# Shaping a minibinder against a tRNA-binding protein

An arginine sits on a loop of this tRNA-binding protein from Flavobacteriales, offering a long, positively charged side chain to a partner. The rest of the site includes a strand with an available backbone edge and a patch rich in leucine and isoleucine.

The target sequence, possibly one domain of the protein: MLDNSLLNELDIRIGTIISVNKFPEARNPSYKLKINFGKYGILKSSAQITKLYKLENLINKQIIAVINIGSRKIANYNSECLILGAVDKESVFLLKPQEKALNGERVF

The starting minibinder, 86 residues long: MKVLFFFADPGDGLLEIPKKKGDVAIVAIGFEDSPGGRLVEASGEDLKKFKKLFKKYKKTKDKKEKEKIKKEILALLEKAEEEQRN

Predicted complex (target, then binder):
Amino acid sequence: MLDNSLLNELDIRIGTIISVNKFPEARNPSYKLKINFGKYGILKSSAQITKLYKLENLINKQIIAVINIGSRKIANYNSECLILGAVDKESVFLLKPQEKALNGERVF
Amino acid sequence: MKVLFFFADPGDGLLEIPKKKGDVAIVAIGFEDSPGGRLVEASGEDLKKFKKLFKKYKKTKDKKEKEKIKKEILALLEKAEEEQRN
Repeated sequence: MLDNSLLNELDIRIGTIISVNKFPEARNPSYKLKINFGKYGILKSSAQITKLYKLENLINKQIIAVINIGSRKIANYNSECLILGAVDKESVFLLKPQEKALNGERVF
Repeated sequence: MKVLFFFADPGDGLLEIPKKKGDVAIVAIGFEDSPGGRLVEASGEDLKKFKKLFKKYKKTKDKKEKEKIKKEILALLEKAEEEQRN
């Protein structure tokens, strides 16, 4: 049986949010984030998470993201990773490790 | 096609993840005015269809026609998600 799935090629890692700023240039309410992935670097992302998450409560929280996407521009910000979440019609729910993990640990 | 994950910053468009295996690729698909992007594993006809629809979406200036194309893209994703739940 041949496996044609590319799922394992997604580089999914745990990171810690180290910077959160308002993103007024975005068309919809968003934050600009910097995330520490340990030896894999500090990566930028934006996220439409303002409805459930206050800016001050995000610093030092861990998230799960795909980090091998290259870069894409959203307004004036380069997004370098995709922060994973559960989504309903109104909100994005962030994912985190149940216990604090090392930045850069792989999820597979 | 198979919807793998949702992500928090969809942006308008389609981004192809650089890894491929034959005609299979992973694409990030979303619209800034709809919560949550999707990471989708797609191949052949499905991938070609998404690329064609997003190209048409970018070129279309009429708001009503643009919304129609967006709804067509979202319908394809929703159909795949529904089939995965069953």

Every structure here was predicted, and every outcome reflects a computed assessment of the interface rather than a measurement. A script chose the mutations, all in the binder, and each mutant was compared with the incumbent, the best design up to that point.

In the starting model, the binder's first strand made backbone hydrogen bonds with the target's Gln48, Ile83 and Gly85. Binder loops reached the target's Arg27, the arginine described above, and its Arg72.

## The rim of the interface

The first mutant changed Glu41 to Arg, on the binder's fourth strand. The glutamate had hydrogen-bonded to the target's Ser5 and to the backbone of its Leu6. This mutant underperformed in silico by a wide margin and could not be placed on the target with confidence. A carboxylate can accept a hydrogen bond from a backbone NH, whereas arginine is a donor, so the swap may have spoiled the local polar match.

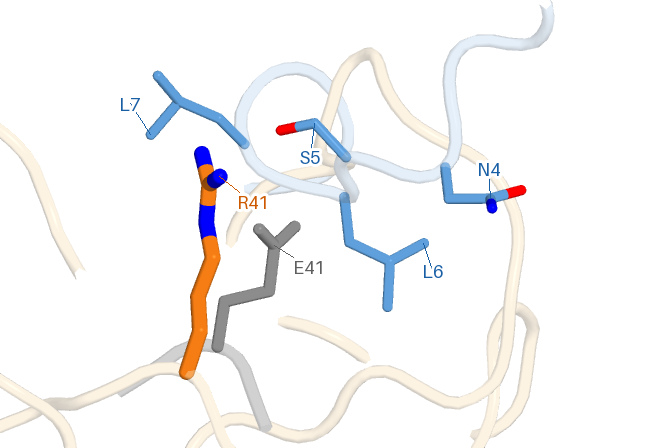
Glu41 to Arg, overlaid on the incumbent's pose near the target's Ser5 and Leu6, with the old side chain gray, the new one orange and target residues blue. Only one of the repeated predictions is pictured each time, with dashes for its possible hydrogen bonds; the text goes by what most predictions agree on, which may be fewer bonds.

Next came Glu32 to Pro, in a binder loop. Glu32 had formed a salt bridge with the target's Arg27 and a hydrogen bond to that residue's backbone. In silico, the mutant underperformed the incumbent. Proline still lay against Arg27 and kept the backbone bonds to the target's Asn28 and Gln48, but the side-chain bonds disappeared, as did a bond from the binder's Pro10 to the target's Arg72. The rigid ring may have constrained the loop unfavorably.

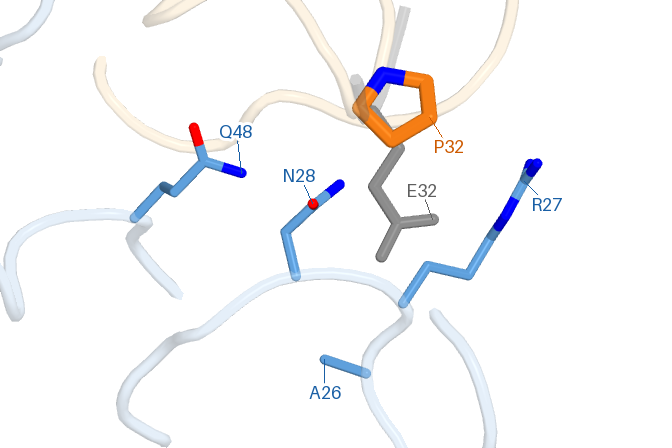
Glu32 to Pro, with the target's Arg27, Asn28 and Gln48.

Lys21 to Asn altered a loop residue that had hydrogen-bonded to the backbone of the target's Asp3 and rested against its Asn4 and Leu6. The result underperformed in silico. Asparagine found no lasting contact, and the binder's Glu41 lost its hydrogen bonds as well. Lysine's long, flexible, charged side chain may have suited this edge better.

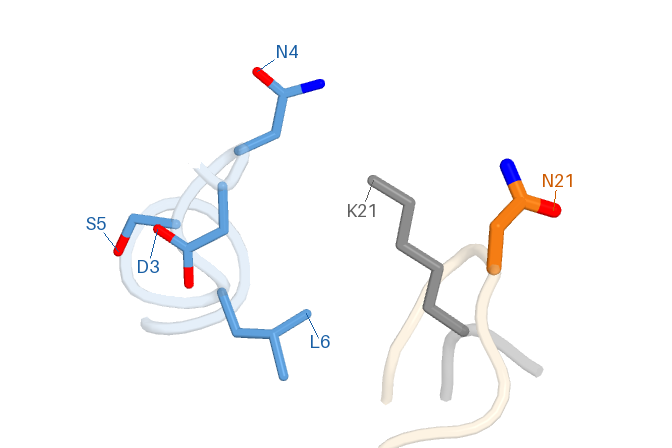
Lys21 to Asn, beside the target's Asp3, Asn4 and Leu6.

In the same loop, Pro18 to Lys replaced a residue that only grazed the target's Asn68. The mutant ran about level with the incumbent in silico and was not kept. Lys18 met the target's Glu9, while the binder's Lys19 let go of it. The contacts seem to have been redistributed without net benefit.

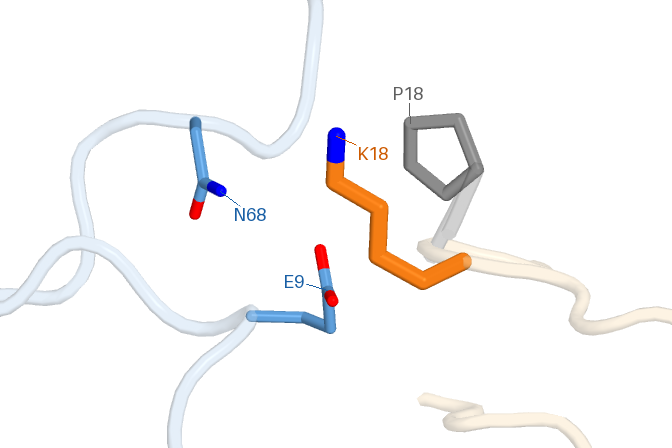
Pro18 to Lys, with the target's Glu9 and Asn68.

## The hydrophobic patch and its neighboring loop

Leu39 to Tyr changed a fourth-strand residue that had lain against the target's Leu82. The mutant underperformed heavily in silico, and no reliable binding arrangement emerged. A larger, rigid ring tipped with a hydroxyl was probably a poor fit for an aliphatic surface that leucine matched.

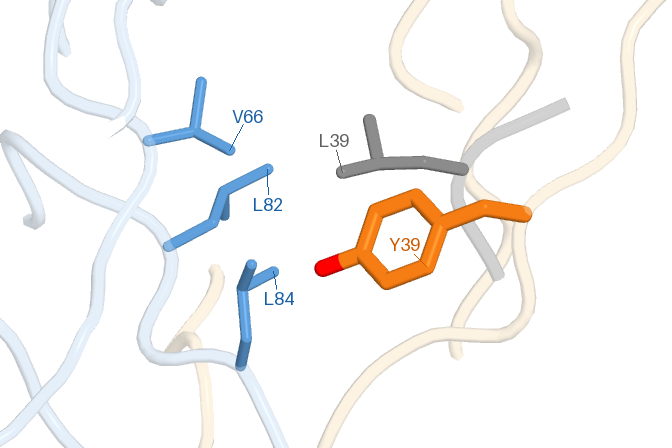
Leu39 to Tyr, overlaid on the incumbent's pose by the target's Val66, Leu82 and Leu84.

Gly11 to Glu added a side chain in the loop after the binder's first strand, where glycine had brushed the target's Arg72. In silico it underperformed severely, leaving the binder's position uncertain. An acid near an arginine might look attractive, but glycine can adopt backbone angles that are costly for other residues, and this loop may have depended on them.

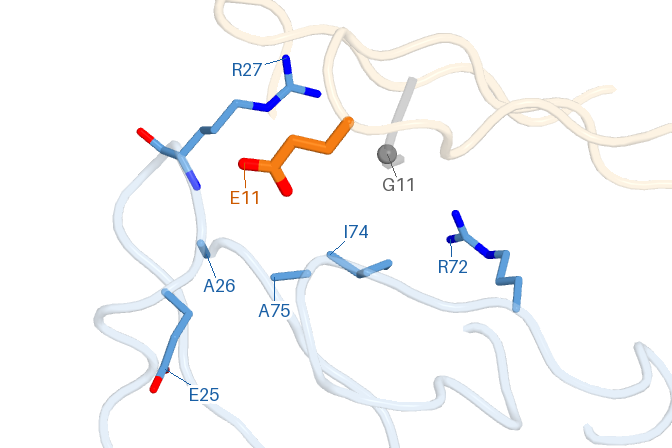
Gly11 to Glu, overlaid on the incumbent's pose near the target's Arg27, Arg72 and Ile74.

Gly11 to Gln put an uncharged side chain of similar size at the same spot by the target's Arg72. This mutant also greatly underperformed in silico, with no dependable model of the complex. Charge alone was therefore an unlikely culprit, and backbone shape or lack of room seemed more plausible.

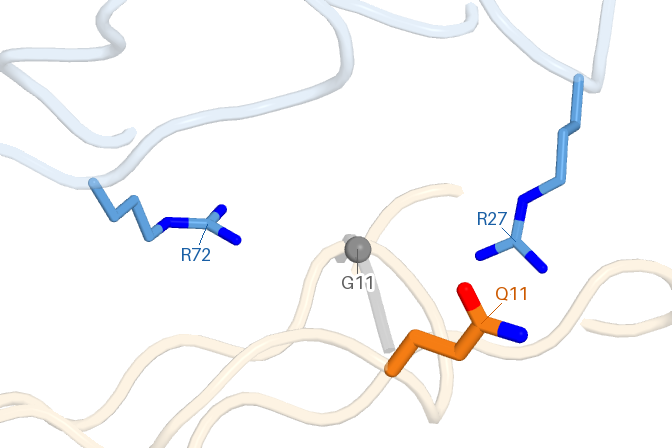
Gly11 to Gln, overlaid on the incumbent's pose with the target's Arg27 and Arg72.

On the binder's third strand, Ile26 to Trp enlarged a side chain that had nestled against the target's Leu6 and Leu10. The incumbent held, as the mutant underperformed in silico. Tryptophan kept both contacts, reached the target's Leu7 and hydrogen-bonded to the backbone of its Leu6. However, the binder's Phe5 lost the target's Ile12, and its Phe7 lost the target's Leu84. The bulky ring apparently made its own contacts at the expense of the first strand's packing.

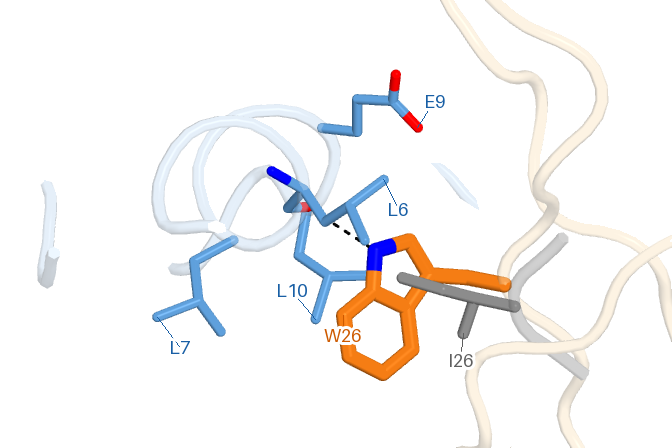
Ile26 to Trp, among the target's Leu6, Leu7 and Leu10.

## Along the strand edge

Gly36 to Ala added a methyl group on the fourth strand, where glycine had scarcely reached the target's Val87 and Val92. This mutant outperformed in silico and became the incumbent. Ala36 packed against Val87, probably filling a small hydrophobic gap. Alanine also restricts the backbone more than glycine, which may have steadied the strand.

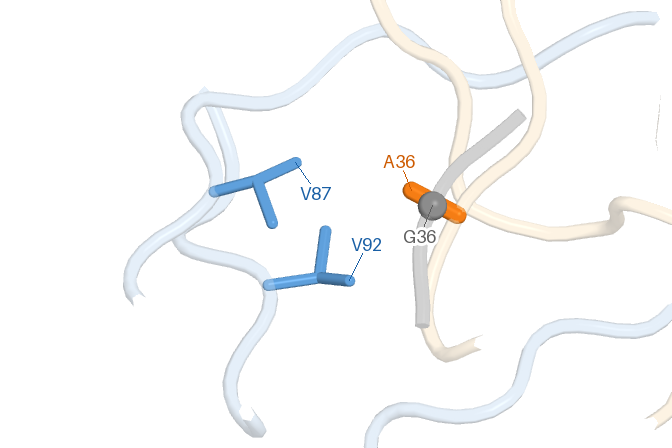
Gly36 to Ala, facing the target's Val87 and Val92.

With Ala36 in place, the next mutation was Gly11 to Asp. The glycine had been in marginal contact with the target's Arg72 and Ile74. The mutant underperformed drastically in silico and yielded no trustworthy pose. A shorter side chain fared like the longer ones, strengthening the inference that this position needed glycine.

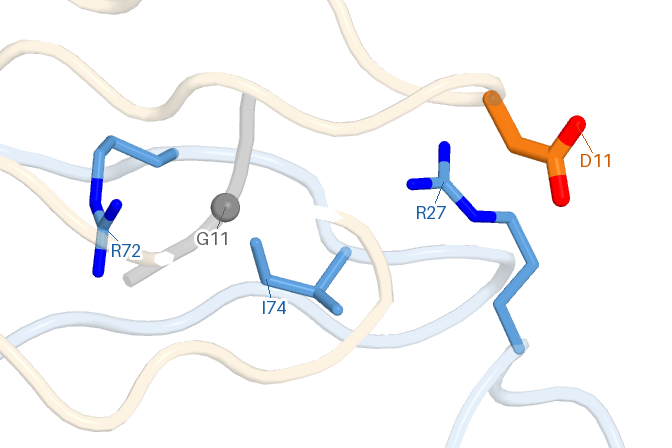
Gly11 to Asp, overlaid on the incumbent's pose near the target's Arg27, Arg72 and Ile74.

One mutant combined Phe6 to Tyr with Leu15 to Ile. On the first strand, Phe6 had paired its backbone with the target's Gly85 and leaned on its Val87. On the second, Leu15 had touched the target's Ile69 and Arg72. The pair roughly matched the incumbent in silico, and neither mutation was retained. Tyr6 preserved phenylalanine's contacts, while Ile15 kept only Arg72. Both conservative changes seemed tolerated, although opposing effects could have cancelled.

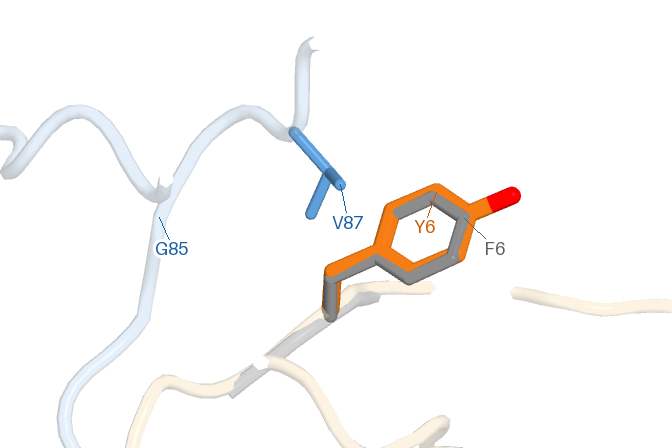
Phe6 to Tyr, with the target's Gly85 and Val87.

Asp9 to Ser changed the residue just past the first strand. Aspartate had hydrogen-bonded to the target's Ser46 and Ser79, and engaged its Arg72 through both a salt bridge and a backbone bond. The mutant outperformed the incumbent in silico and replaced it. Ser9 gave up those interactions and bonded through its backbone to the target's Gln48, including a main-chain pairing, while the binder's Pro10 settled against the target's Ser46. A small, neutral residue may have let the loop seat better and avoided the cost of stripping water from a charge.

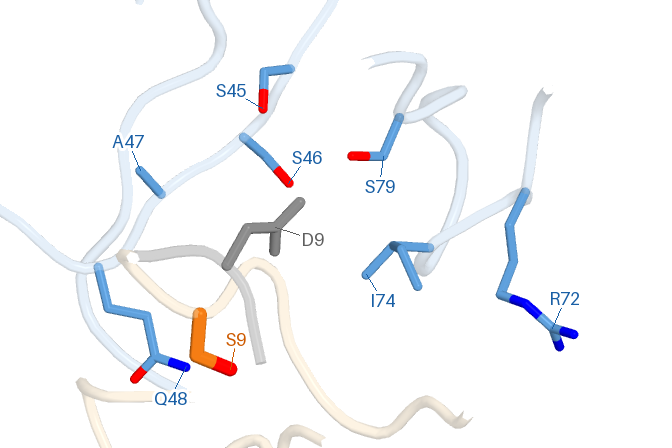
Asp9 to Ser, amid the target's Ser46, Gln48, Arg72 and Ser79.

## The binder's loops and fourth strand

The incumbent now carried Ser9 and Ala36. Lys21 to His replaced a lysine that, in this model, hydrogen-bonded to the backbone of the target's Ser5. In silico, this mutant underperformed. Histidine bonded to the backbone of the target's Asn4 and touched its Leu6, but the binder's Pro10 lost its packing on the target's Ser46. The local contacts did not readily explain the decline.

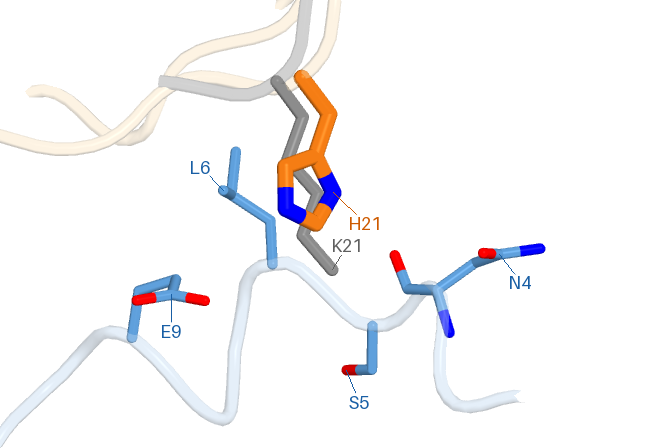
Lys21 to His, next to the target's Asn4, Ser5 and Leu6.

Pro10 to Ser was then paired with Lys21 to Leu. Proline had packed against the target's Ser46 and Ile74, and lysine had bonded to the backbone of its Ser5. The double mutant underperformed sharply in silico, without a credible placement on the target. Serine may have loosened the loop, and leucine lacks lysine's hydrogen-bonding tip, but their effects could not be separated.

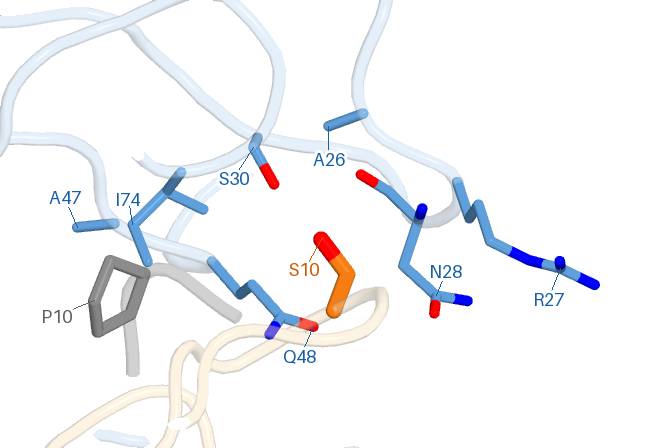
Pro10 to Ser, overlaid on the incumbent's pose near the target's Ala47, Gln48 and Ile74.

Asp33 to Asn and Pro35 to Gln both fell in the loop before the fourth strand. Asp33 had only skimmed the target's Asn28, and Pro35 had rested on its Glu90. Together they underperformed by a large margin in silico, and the complex was poorly defined. Losing a negative charge in the loop facing the target's Arg27, losing proline's rigidity, or both could have been responsible.

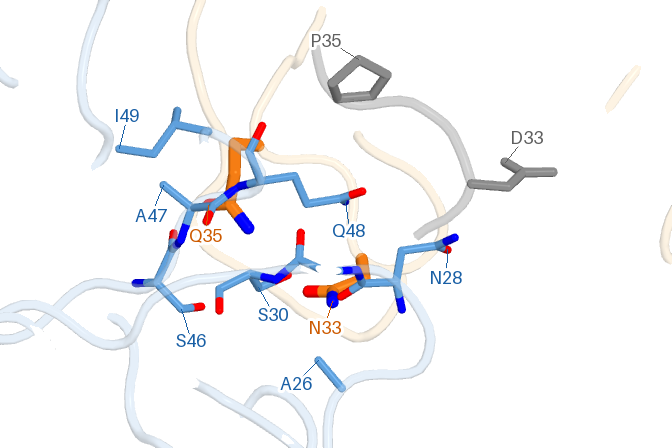
Asp33 to Asn and Pro35 to Gln, overlaid on the incumbent's pose near the target's Asn28 and Gln48.

Phe31 to Tyr arrived with Glu41 to Lys. The loop residue Phe31 had made glancing contact with the target's Gln48, as Glu41 now did with its Leu6. The combination strongly underperformed in silico, with no convincing pose. Such light contacts explained little. The result echoed the earlier charge reversal at position 41, though the tyrosine may also have contributed.

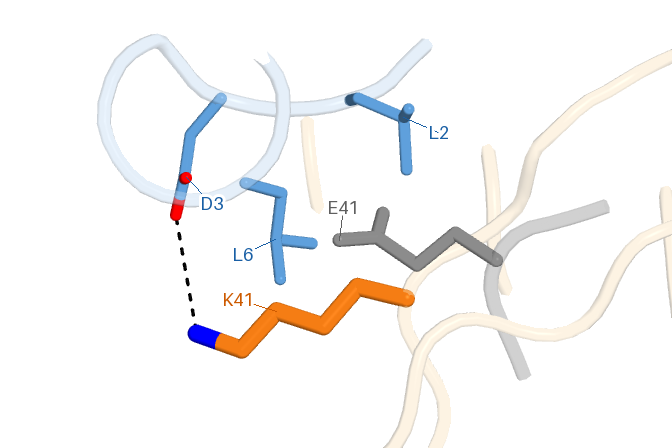
Glu41 to Lys, with the target's Leu2, Asp3 and Leu6.

Leu15 to Ile returned, this time with Glu32 to Ala. Leu15 had touched the target's Arg72. Glu32, by now without its salt bridge, had lain against the target's Arg27 and hydrogen-bonded to that residue's backbone and to its Gln48. This mutant outperformed in silico, and both mutations were carried forward. Ile15 contacted the target's Ile69 as well as Arg72, and the binder's Ala8 packed against the target's Ala47. Ala32 kept the Arg27 packing and the backbone bond to Gln48, suggesting that glutamate was dispensable here and that the earlier proline had suffered for its ring. Neither mutation was tested alone, so the credit belonged to the pair.

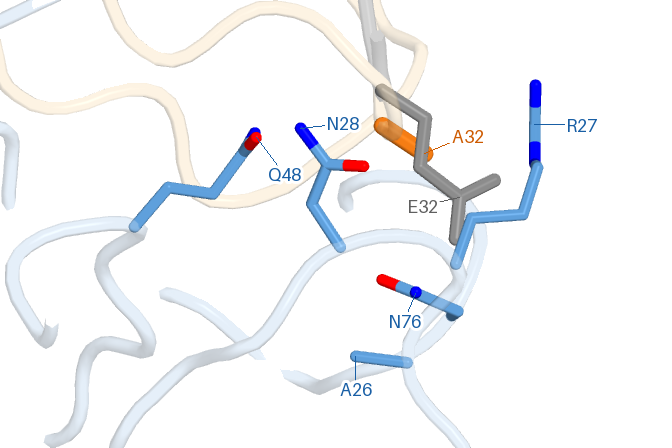
Glu32 to Ala, with the target's Arg27, Asn28 and Gln48.

Lys21 to Val was combined with Leu39 to Thr. In the new incumbent, Lys21 had no persistent partner, and Leu39 lightly touched the target's Leu10, Val66, Leu82 and Leu84. The mutant substantially underperformed in silico. Val21 reached the target's Leu6, Thr39 held no stable contact, and the binder's Phe5 traded the target's Ile12 for its Val66. A smaller, more polar residue at position 39 may have left the hydrophobic patch underfilled, but losing the lysine could also have mattered.

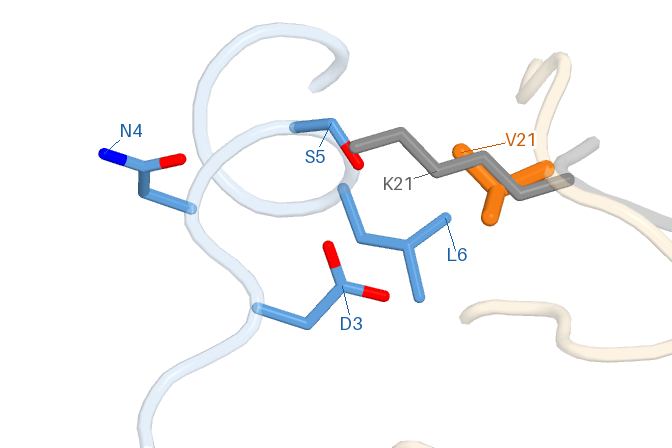
Lys21 to Val, near the target's Asn4, Ser5 and Leu6.

Asp12 to Gly and Asp33 to Asn changed loop residues that each formed a salt bridge with the target's Arg27. Asp33 also bonded through its backbone to the target's Asn28. In silico, the mutant underperformed markedly and could not be docked with confidence. Removing both acids probably left the arginine without a countercharge, although their individual shares remained unknown.

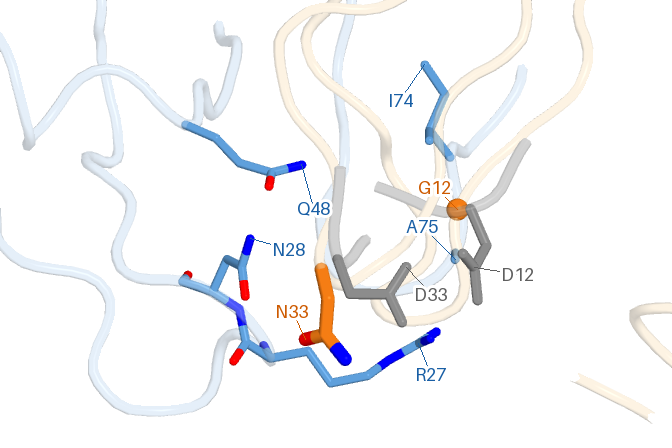
Asp12 to Gly and Asp33 to Asn, overlaid on the incumbent's pose around the target's Arg27, Asn28 and Gln48.

## What this target wants from a binder

The best design carried Asp9 to Ser, Leu15 to Ile, Glu32 to Ala and Gly36 to Ala. It far outperformed the starting design in silico, and its interface was predicted with confidence.

Its sequence: MKVLFFFASPGDGLIEIPKKKGDVAIVAIGFADSPAGRLVEASGEDLKKFKKLFKKYKKTKDKKEKEKIKKEILALLEKAEEEQRN

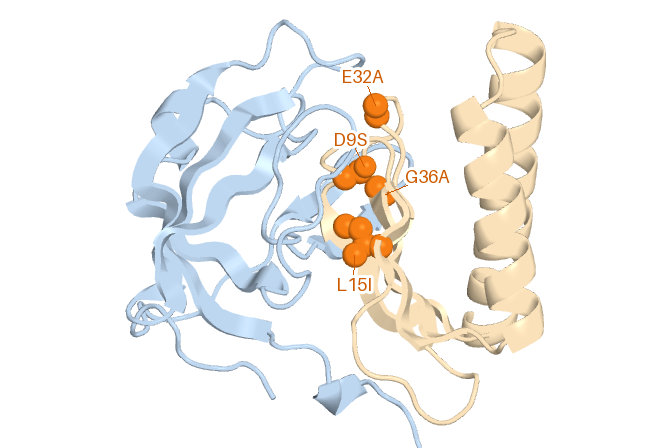
The final complex, with the target pale blue, the binder pale orange and the side chains that differ from the start as orange spheres.

The predictions favored an interface anchored by backbone pairing, from the binder's Phe6, Ala8 and Ser9 to the target's Gly85, Ile83 and Gln48. Alongside it, the binder's Phe5, Phe7 and Ile26 covered a hydrophobic patch formed by the target's Leu6, Leu10, Ile12, Leu82 and Leu84. Phe5 and Phe7 were never mutated, so their importance rested on modelled contacts alone.

Small side chains were favored at close approaches: serine at binder position 9, glycine at 11 and alanine at 36, against the target's Val87. Alanine at 32 was favored together with isoleucine at 15, which lay on the target's Ile69 and Arg72. The target's Arg27 appeared best served by the binder's Asp12 and Asp33, on the evidence of their contacts and of double mutants.

The predictions also favored keeping the binder's Lys21, Leu39 and Glu41 and, less certainly, its Pro10 and Pro35. They argued against bulky aromatics at positions 26 and 39, proline at 32, a positive charge at 41 and every replacement tried for Gly11.